Side-chain edits in a minibinder against a Motiliproteus cupredoxin domain-containing protein

Target, a cupredoxin domain-containing protein from Motiliproteus: MGVKAGLTGLVLGLNLAVTGPVYAEAGHDDPTITWMPANIDWKKAETISILLEDNLFTPDDVVLTAGKPYKLVLTNVSDRHEHDLVDLAFFHSVVFQKLIIGGVEIDTPHAHSLLLEPNTSANLYLVPVKTGEYEVYCSVEGHRDDGMEGFFTIEAAE

Starting binder, a 73-residue minibinder: EEELVLELEIEPDKDDDDEDEKPKVKIKVKEGKLHIKYGDHRVRIRIDPTEKTKVKVNGREFLLTELEEEEEE

Predicted structure:
Amino acid sequence: MGVKAGLTGLVLGLNLAVTGPVYAEAGHDDPTITWMPANIDWKKAETISILLEDNLFTPDDVVLTAGKPYKLVLTNVSDRHEHDLVDLAFFHSVVFQKLIIGGVEIDTPHAHSLLLEPNTSANLYLVPVKTGEYEVYCSVEGHRDDGMEGFFTIEAAE
Amino acid sequence: EEELVLELEIEPDKDDDDEDEKPKVKIKVKEGKLHIKYGDHRVRIRIDPTEKTKVKVNGREFLLTELEEEEEE
């Protein structure tokens, strides 16, 4: 008969491992193990163009379908202001095939954010893999407060 | 904060007969941040760096680790 006086205090110690509200915000622990779905036909990728303007996204509400390939074209059309696209949870809800910026191709599965100086663009080739509703925003000082935010919604395939 | 910043200038593709006037591409890499400059355009991207991350420009391909191996001058 084995008696195991085990978990005293450890469970409660866990209770707060806890507790950095900063950790809740970080969300960066979303697994990096995100596999590109098989059999992606990039010739069928849907193109979605998003303009970064002073100070708004156009459109500011985008719906994507999990498992489908997309080409997101981000264009900063401002002559004066840099703008970015930020939300770590969104960036980790997709798998990138590549990012193309001014003739530079970056082959990496994961990214965190993208900052475009005036009159620049980036092409993001991605497949959404995690359903949910993701609020994105521009983190340049004052821009979010001016209304530069939006949503990506990733729906399950039917 | 001292980050090691590796600066790489990439000459225009020489396989093209018209390479004399092509703009340079400059890429700075630090801790998963890439600052890409070409002509008057600048973009900054933050990625999760891996040993397999590749950057391709002007028909040339570089591993991110190759960019970080630059020794001091």

The site lay mainly between target residues Leu99 and Ser121. The binder's third strand formed backbone hydrogen bonds along target His112 to Glu117, its fourth strand paired with target Glu105 and Asp107, and its second strand rested on target Gly102, Val104 and Ile106.

All structures and binding effects described here were computed, and however plausible, none was measured. Each round edited the binder and compared the result with the baseline, the best design up to that point.

Round 1 changed threonine 53 to glutamine, with no predicted change in binding. This loop residue still packed against target Thr108 and now also hydrogen-bonded to it. However, the binder shifted: its Ile47 left target Thr108 and Ala111, and its Asp48 lost a backbone hydrogen bond to target His110. These losses may have offset the gain, and the edit was not kept.

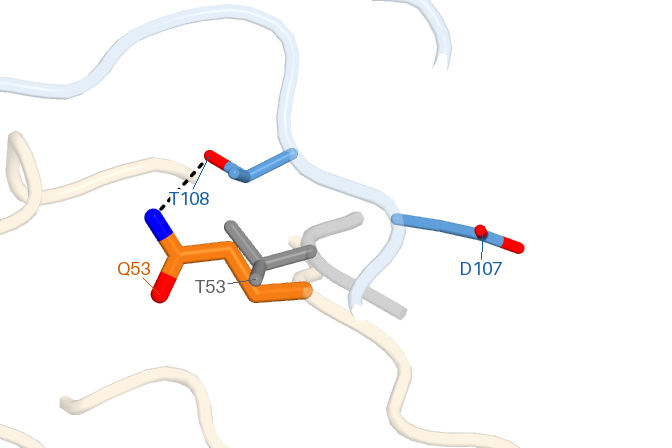
Threonine 53 to glutamine near target Asp107 and Thr108, with the old binder laid onto the new pose, the old side chain gray, the new one orange and target residues blue. Each close-up shows one of several predicted models, with close polar atoms joined by dashes; the discussion ignores those that don't recur across predictions.

Round 2 combined threonine 53 to lysine with valine 57 to asparagine, and was predicted to diminish binding. The old residues had rested on target Thr108 and Val104, respectively, but the variant could not be placed reliably. A polar amide would be a poor partner for Val104, although either edit could have been responsible. Both were dropped.

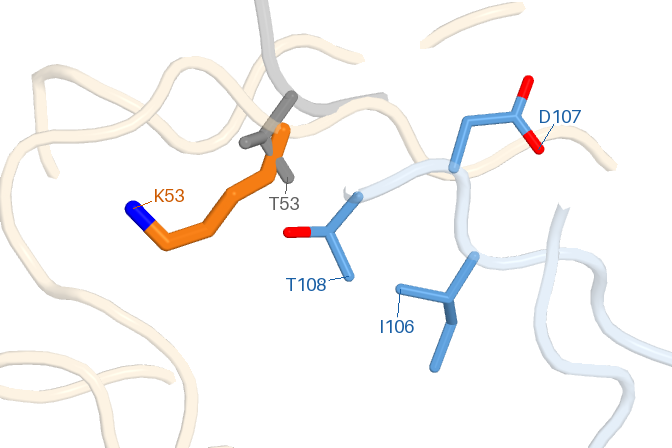
Threonine 53 to lysine beside target Ile106, Asp107 and Thr108.

In round 3, valine 43 to isoleucine left predicted binding about the same. On the third strand, valine had touched target Ile101 and Leu116, whereas isoleucine touched only Ile101. The extra carbon brought no extra packing, and valine stayed.

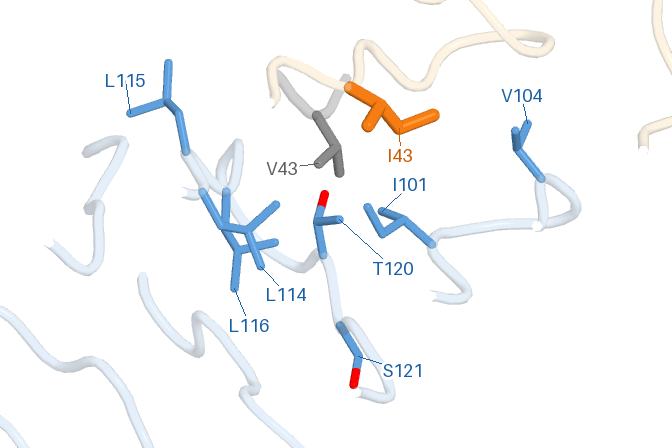
Valine 43 to isoleucine among target Ile101, Val104, Leu114, Leu116 and their neighbors.

Round 4 changed isoleucine 36 to phenylalanine and tyrosine 38 to asparagine, which was predicted to diminish binding greatly. These second-strand residues had covered target Val104 and Gly102, and no dependable model of the new complex emerged. A rigid ring at 36 may have crowded the interface, or asparagine may have suited the surface near Gly102 poorly. Neither edit was retained.

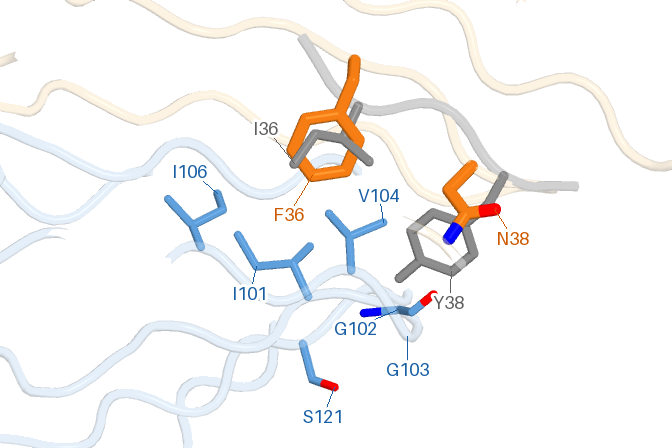
Isoleucine 36 to phenylalanine and tyrosine 38 to asparagine near target Ile101 to Val104, with the variant laid onto the earlier pose.

Isoleucine 47 to asparagine, in round 5, was predicted to diminish binding. The isoleucine, at the end of the third strand, had lain against target Thr108 and Ala111, and the variant's position was uncertain. Asparagine is polar and favors strands less, so it may have disturbed either nonpolar packing or the binder's own fold. It was discarded.

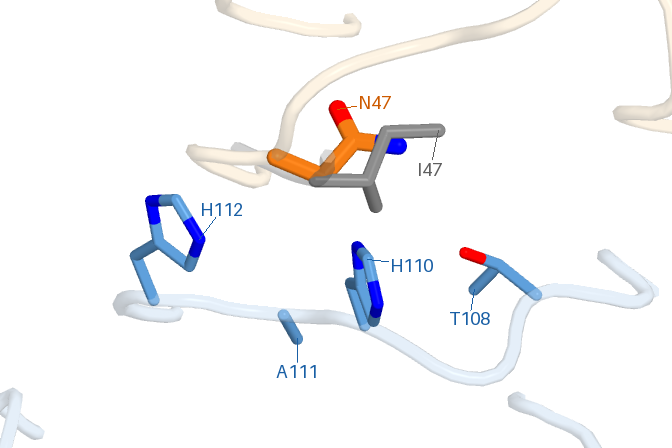
Isoleucine 47 to asparagine beside target Thr108, His110, Ala111 and His112.

Round 6 changed valine 25 to tryptophan and was predicted to diminish binding. This first-strand valine had only grazed target Val104. No trustworthy placement was found for the variant, perhaps because the bulky indole did not fit, and the baseline stood.

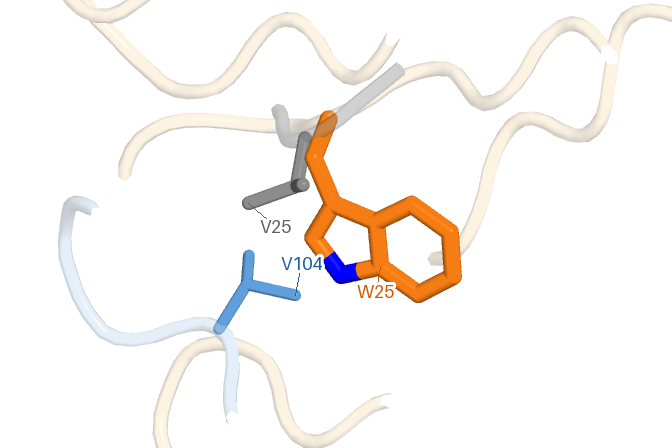
Valine 25 to tryptophan near target Val104, with the variant laid onto the earlier pose.

In round 7, arginine 46 to leucine was predicted to boost binding. Both residues packed on target His112 and made backbone hydrogen bonds to His112 and Ser113. Elsewhere, binder Ile47 lost contact with target Thr108, and binder Asp48 lost its backbone bond to target His110. The contacts therefore did not explain the gain, though a shorter, uncharged side chain may sit more easily against the histidine. This design became the baseline.

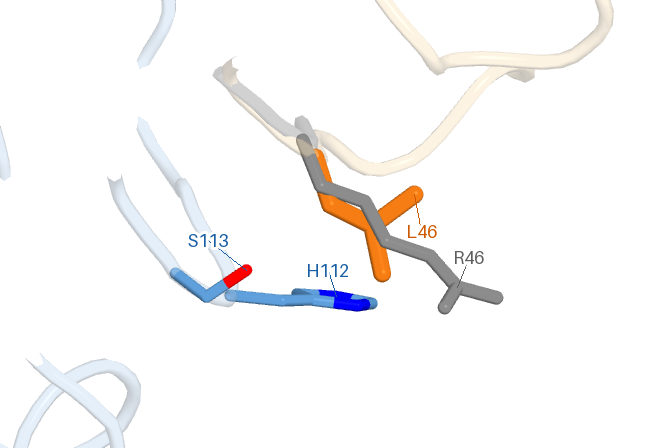
Arginine 46 to leucine beside target His112 and Ser113.

Round 8 paired threonine 53 to alanine with lysine 54 to aspartate, and a large drop in binding was predicted. In the baseline, binder Thr53 packed on and hydrogen-bonded to target Thr108, while the backbone of binder Lys54 bonded to target Asp107. The variant gave no reliable arrangement. Alanine has no hydroxyl to offer, and aspartate may have been repelled by Asp107, but the two effects could not be separated. Both edits were rejected.

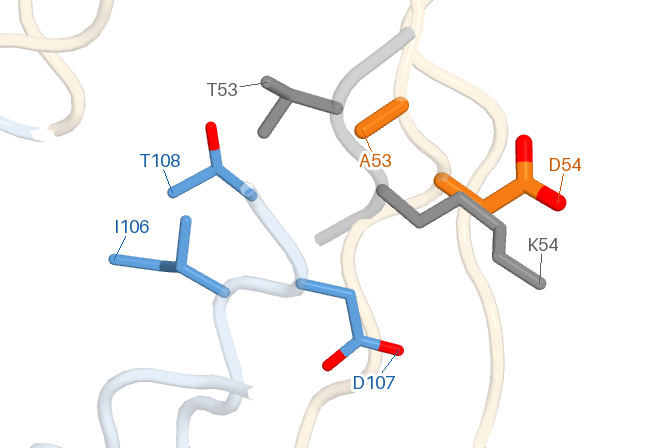
Threonine 53 to alanine and lysine 54 to aspartate near target Ile106, Asp107 and Thr108, with the variant laid onto the earlier pose.

Round 9 changed isoleucine 45 to leucine and valine 55 to alanine, a pair predicted to boost binding. Isoleucine had packed only on target Leu114 in the baseline, whereas leucine also reached Leu99. On the fourth strand, alanine brushed target Glu105 and Ile106 but, unlike valine, not Val104, on which binder Val25 now packed. Binder Lys56 lost its salt bridges to target Glu105 and Asp107. A closer nonpolar fit may have outweighed that loss, and both edits were carried forward.

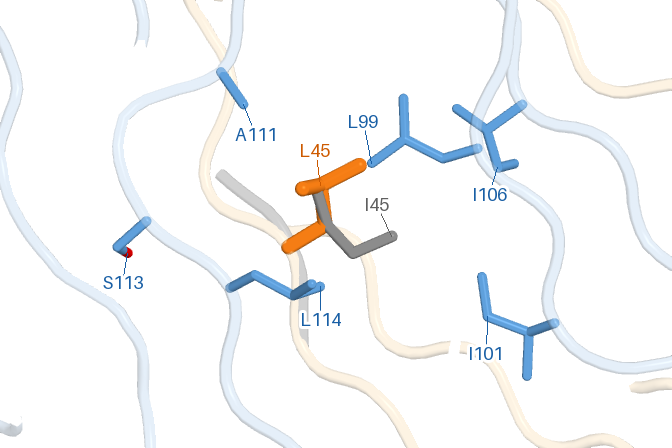
Isoleucine 45 to leucine among target Leu99, Ile101, Ile106, Leu114 and nearby residues.

Round 10, leucine 46 to threonine with lysine 52 to glycine, was predicted to diminish binding. Threonine preserved the contacts of leucine and added a hydrogen bond to target Ser113, and binder Lys56 recovered its salt bridges. Binder Lys52 had lightly touched target Asp107, Thr108 and Pro109, while glycine grazed only Asp107. The contacts offered little explanation, although glycine may have made the loop too flexible. The pair was set aside.

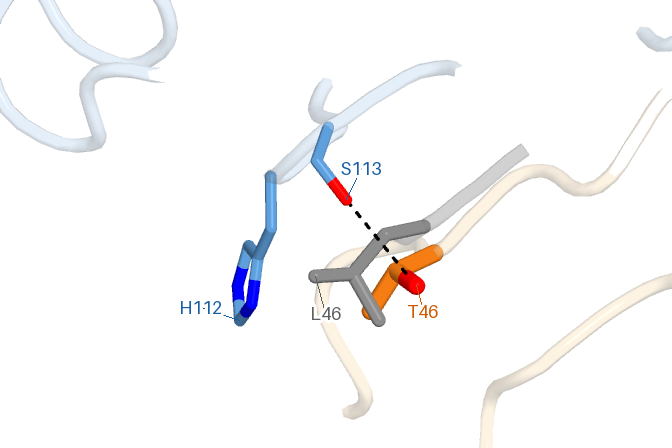
Leucine 46 to threonine near target His112 and Ser113, with the old binder laid onto the new pose.

In round 11, arginine 44 to glutamate had little predicted effect on binding. The charge reversal removed salt bridges to target Glu82 and Glu117, and binder Ile36 lost contact with target Ile101. Backbone bonding and packing with target Leu115 survived, suggesting that these mattered more than the charge. Arginine was retained.

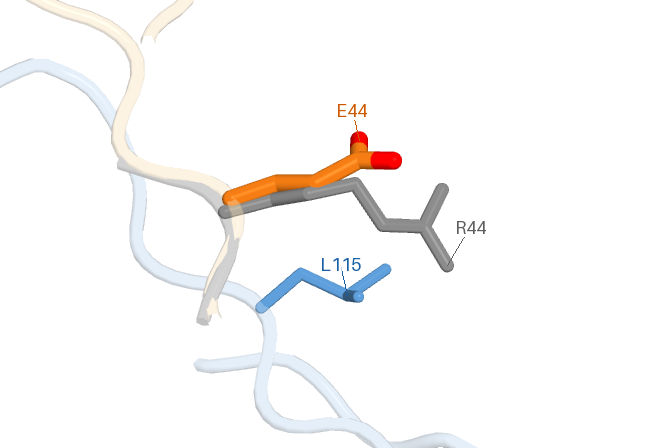
Arginine 44 to glutamate beside target Leu115, with the old binder laid onto the new pose.

Predicted binding held steady in round 12, which changed lysine 54 to arginine. Both residues are positively charged, and both bonded to target Asp107 through the backbone, so the swap added nothing evident and was not adopted.

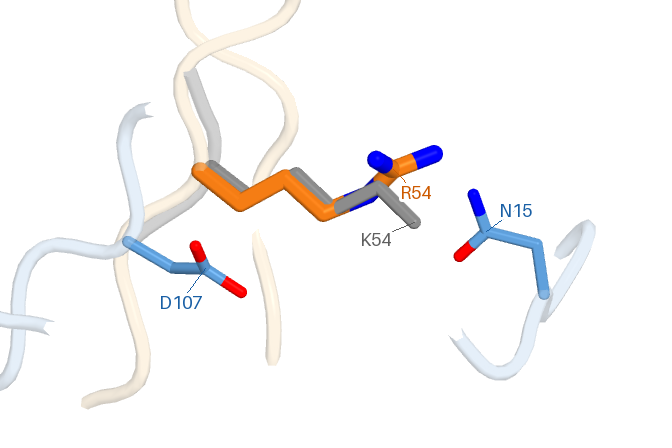
Lysine 54 to arginine with target Asn15 and Asp107, the old binder laid onto the new pose.

Round 13 combined valine 43 to alanine with leucine 46 to threonine, and was predicted to boost binding. Alanine kept contact with target Ile101 but gave up Leu114 and Leu116, while threonine again added a hydrogen bond to target Ser113. Binder Leu45 gained packing on target Ile106, binder Val25 left target Val104, and binder His41 lost a hydrogen bond to the backbone of target Ser121. The smaller residue at 43 may have let the strand settle more favorably. Neither edit was tested alone, though the result suggested that glycine had been the liability in round 10. Both entered the baseline.

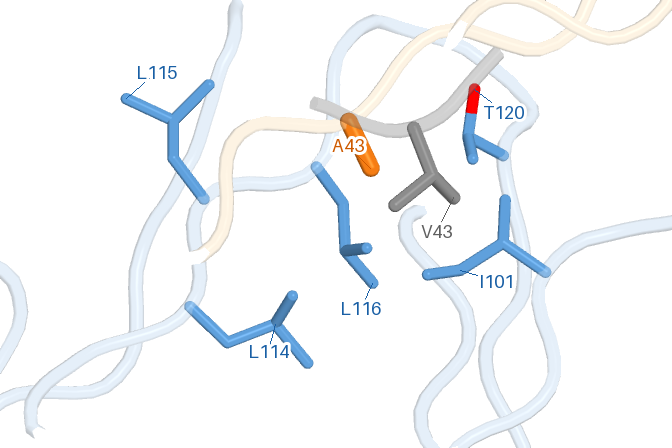
Valine 43 to alanine among target Ile101, Leu114, Leu115, Leu116 and Thr120.

Round 14 changed histidine 41 to glutamine and threonine 50 to isoleucine, which was predicted to diminish binding. Glutamine stayed on target Thr120 and bonded to the backbone of Ser121, while loop position 50 made no lasting target contact with either residue. The binder moved, bringing its Ile47 onto target Ala111. Its Leu45 left target Ile106, and its Glu51 lost packing on target Pro109 and a hydrogen bond to His110. These losses plausibly outweighed the gains, and the edits were dropped.

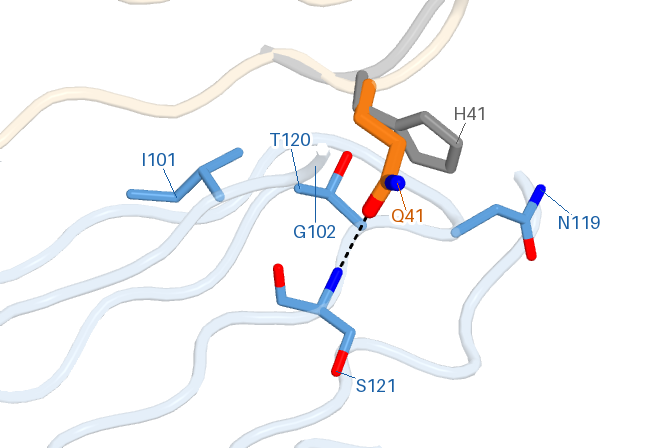
Histidine 41 to glutamine near target Asn119, Thr120 and Ser121.

In round 15, aspartate 15 to proline and arginine 42 to lysine left predicted binding essentially unchanged. Loop position 15 had no persistent target contact before or after. Lysine reproduced the arginine's packing on target Glu117 and its backbone bonds to Glu117 and Thr120, as expected for contacts made largely by the main chain. Neither edit was kept.

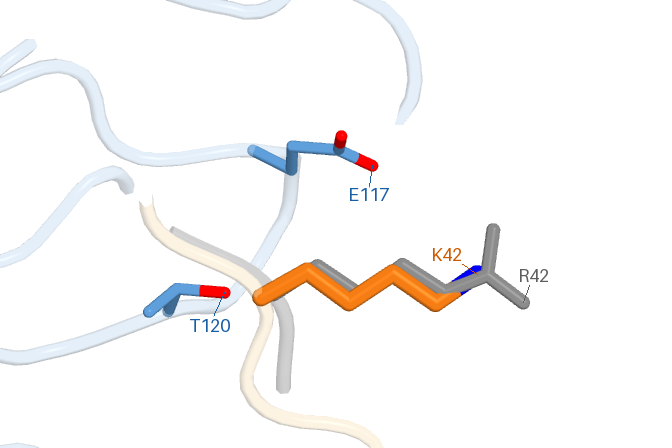
Arginine 42 to lysine beside target Glu117 and Thr120.

Round 16 paired tyrosine 38 to serine with histidine 41 to glutamine, with no appreciable change in predicted binding. Tyrosine had spanned target Gly102 to Val104, whereas serine touched only Gly102 and hydrogen-bonded to its backbone. Glutamine packed on target Gly102 as well as Thr120 and bonded to the backbones of Asn119 and Ser121. As the binder shifted, its Val25 met target Val104 and its Ile47 met target Thr108. The new contacts apparently compensated for the missing ring, and the baseline was unchanged.

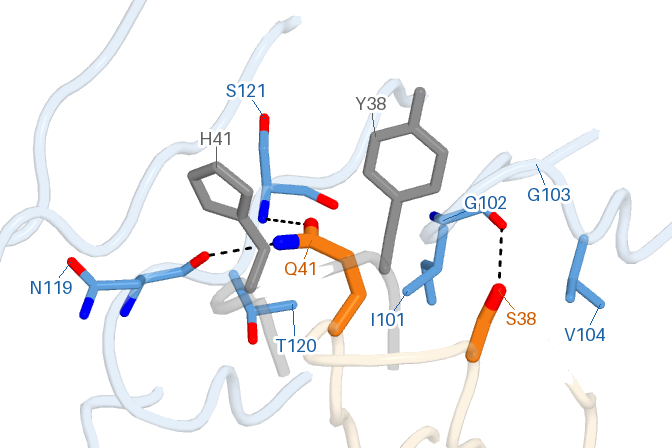
Tyrosine 38 to serine and histidine 41 to glutamine near target Ile101 to Val104 and Asn119 to Ser121.

Round 17 changed histidine 41 to glutamine and glutamate 68 to lysine, and predicted binding remained comparable. The binder shifted, with glutamine again resting on target Thr120 and bonding to the Ser121 backbone. Lysine lost the glutamate's faint loop contact with target Met1 and Gly2. Since glutamine had now been tolerated twice, isoleucine 50 was the likelier cause of the decline in round 14. These edits were not adopted.

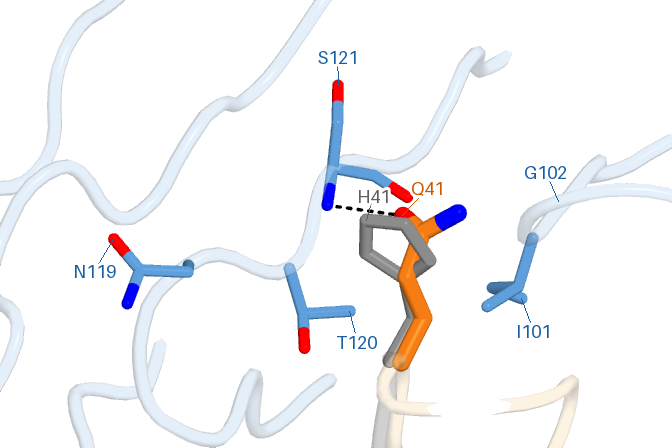
Histidine 41 to glutamine near target Asn119, Thr120 and Ser121, with the old binder laid onto the new pose.

The best design overall was that of round 13. It differed from the start by valine 43 to alanine, isoleucine 45 to leucine, arginine 46 to threonine and valine 55 to alanine. It was predicted to bind far better than the start, and its interface was modelled with confidence.

Final binder: EEELVLELEIEPDKDDDDEDEKPKVKIKVKEGKLHIKYGDHRARLTIDPTEKTKAKVNGREFLLTELEEEEEE

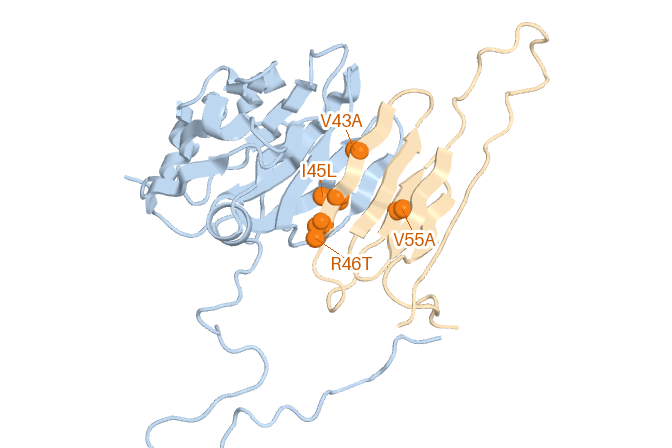
The final complex, with the target pale blue, the binder pale orange and side chains that differ from the start as orange spheres.

Overall, the predictions favored a binder that paired its backbone with the target on two sides, through binder residues 42, 44 and 46 along target His112 to Glu117, and 54 and 56 along target Glu105 to Asp107. Between these, they favored modest nonpolar side chains. Binder Leu34, Ile36, Ala43, Leu45 and Val57 covered target Leu99, Ile101, Val104, Ile106 and Leu114, with a small alanine at 55 alongside. Binder position 46 did better with an uncharged residue against target His112, and position 53 accepted threonine or glutamine able to hydrogen-bond to target Thr108. Binder positions 38, 41, 42 and 44 tolerated substitution, and added salt bridges or hydrogen bonds were no guarantee of better predicted binding.

The predictions argued against tryptophan at binder position 25 and asparagine at 47. On the weaker evidence of paired edits, they also discouraged phenylalanine at 36, asparagine at 38 or 57, isoleucine at 50, glycine at 52, alanine or lysine at 53, and an acidic residue at 54 facing target Asp107.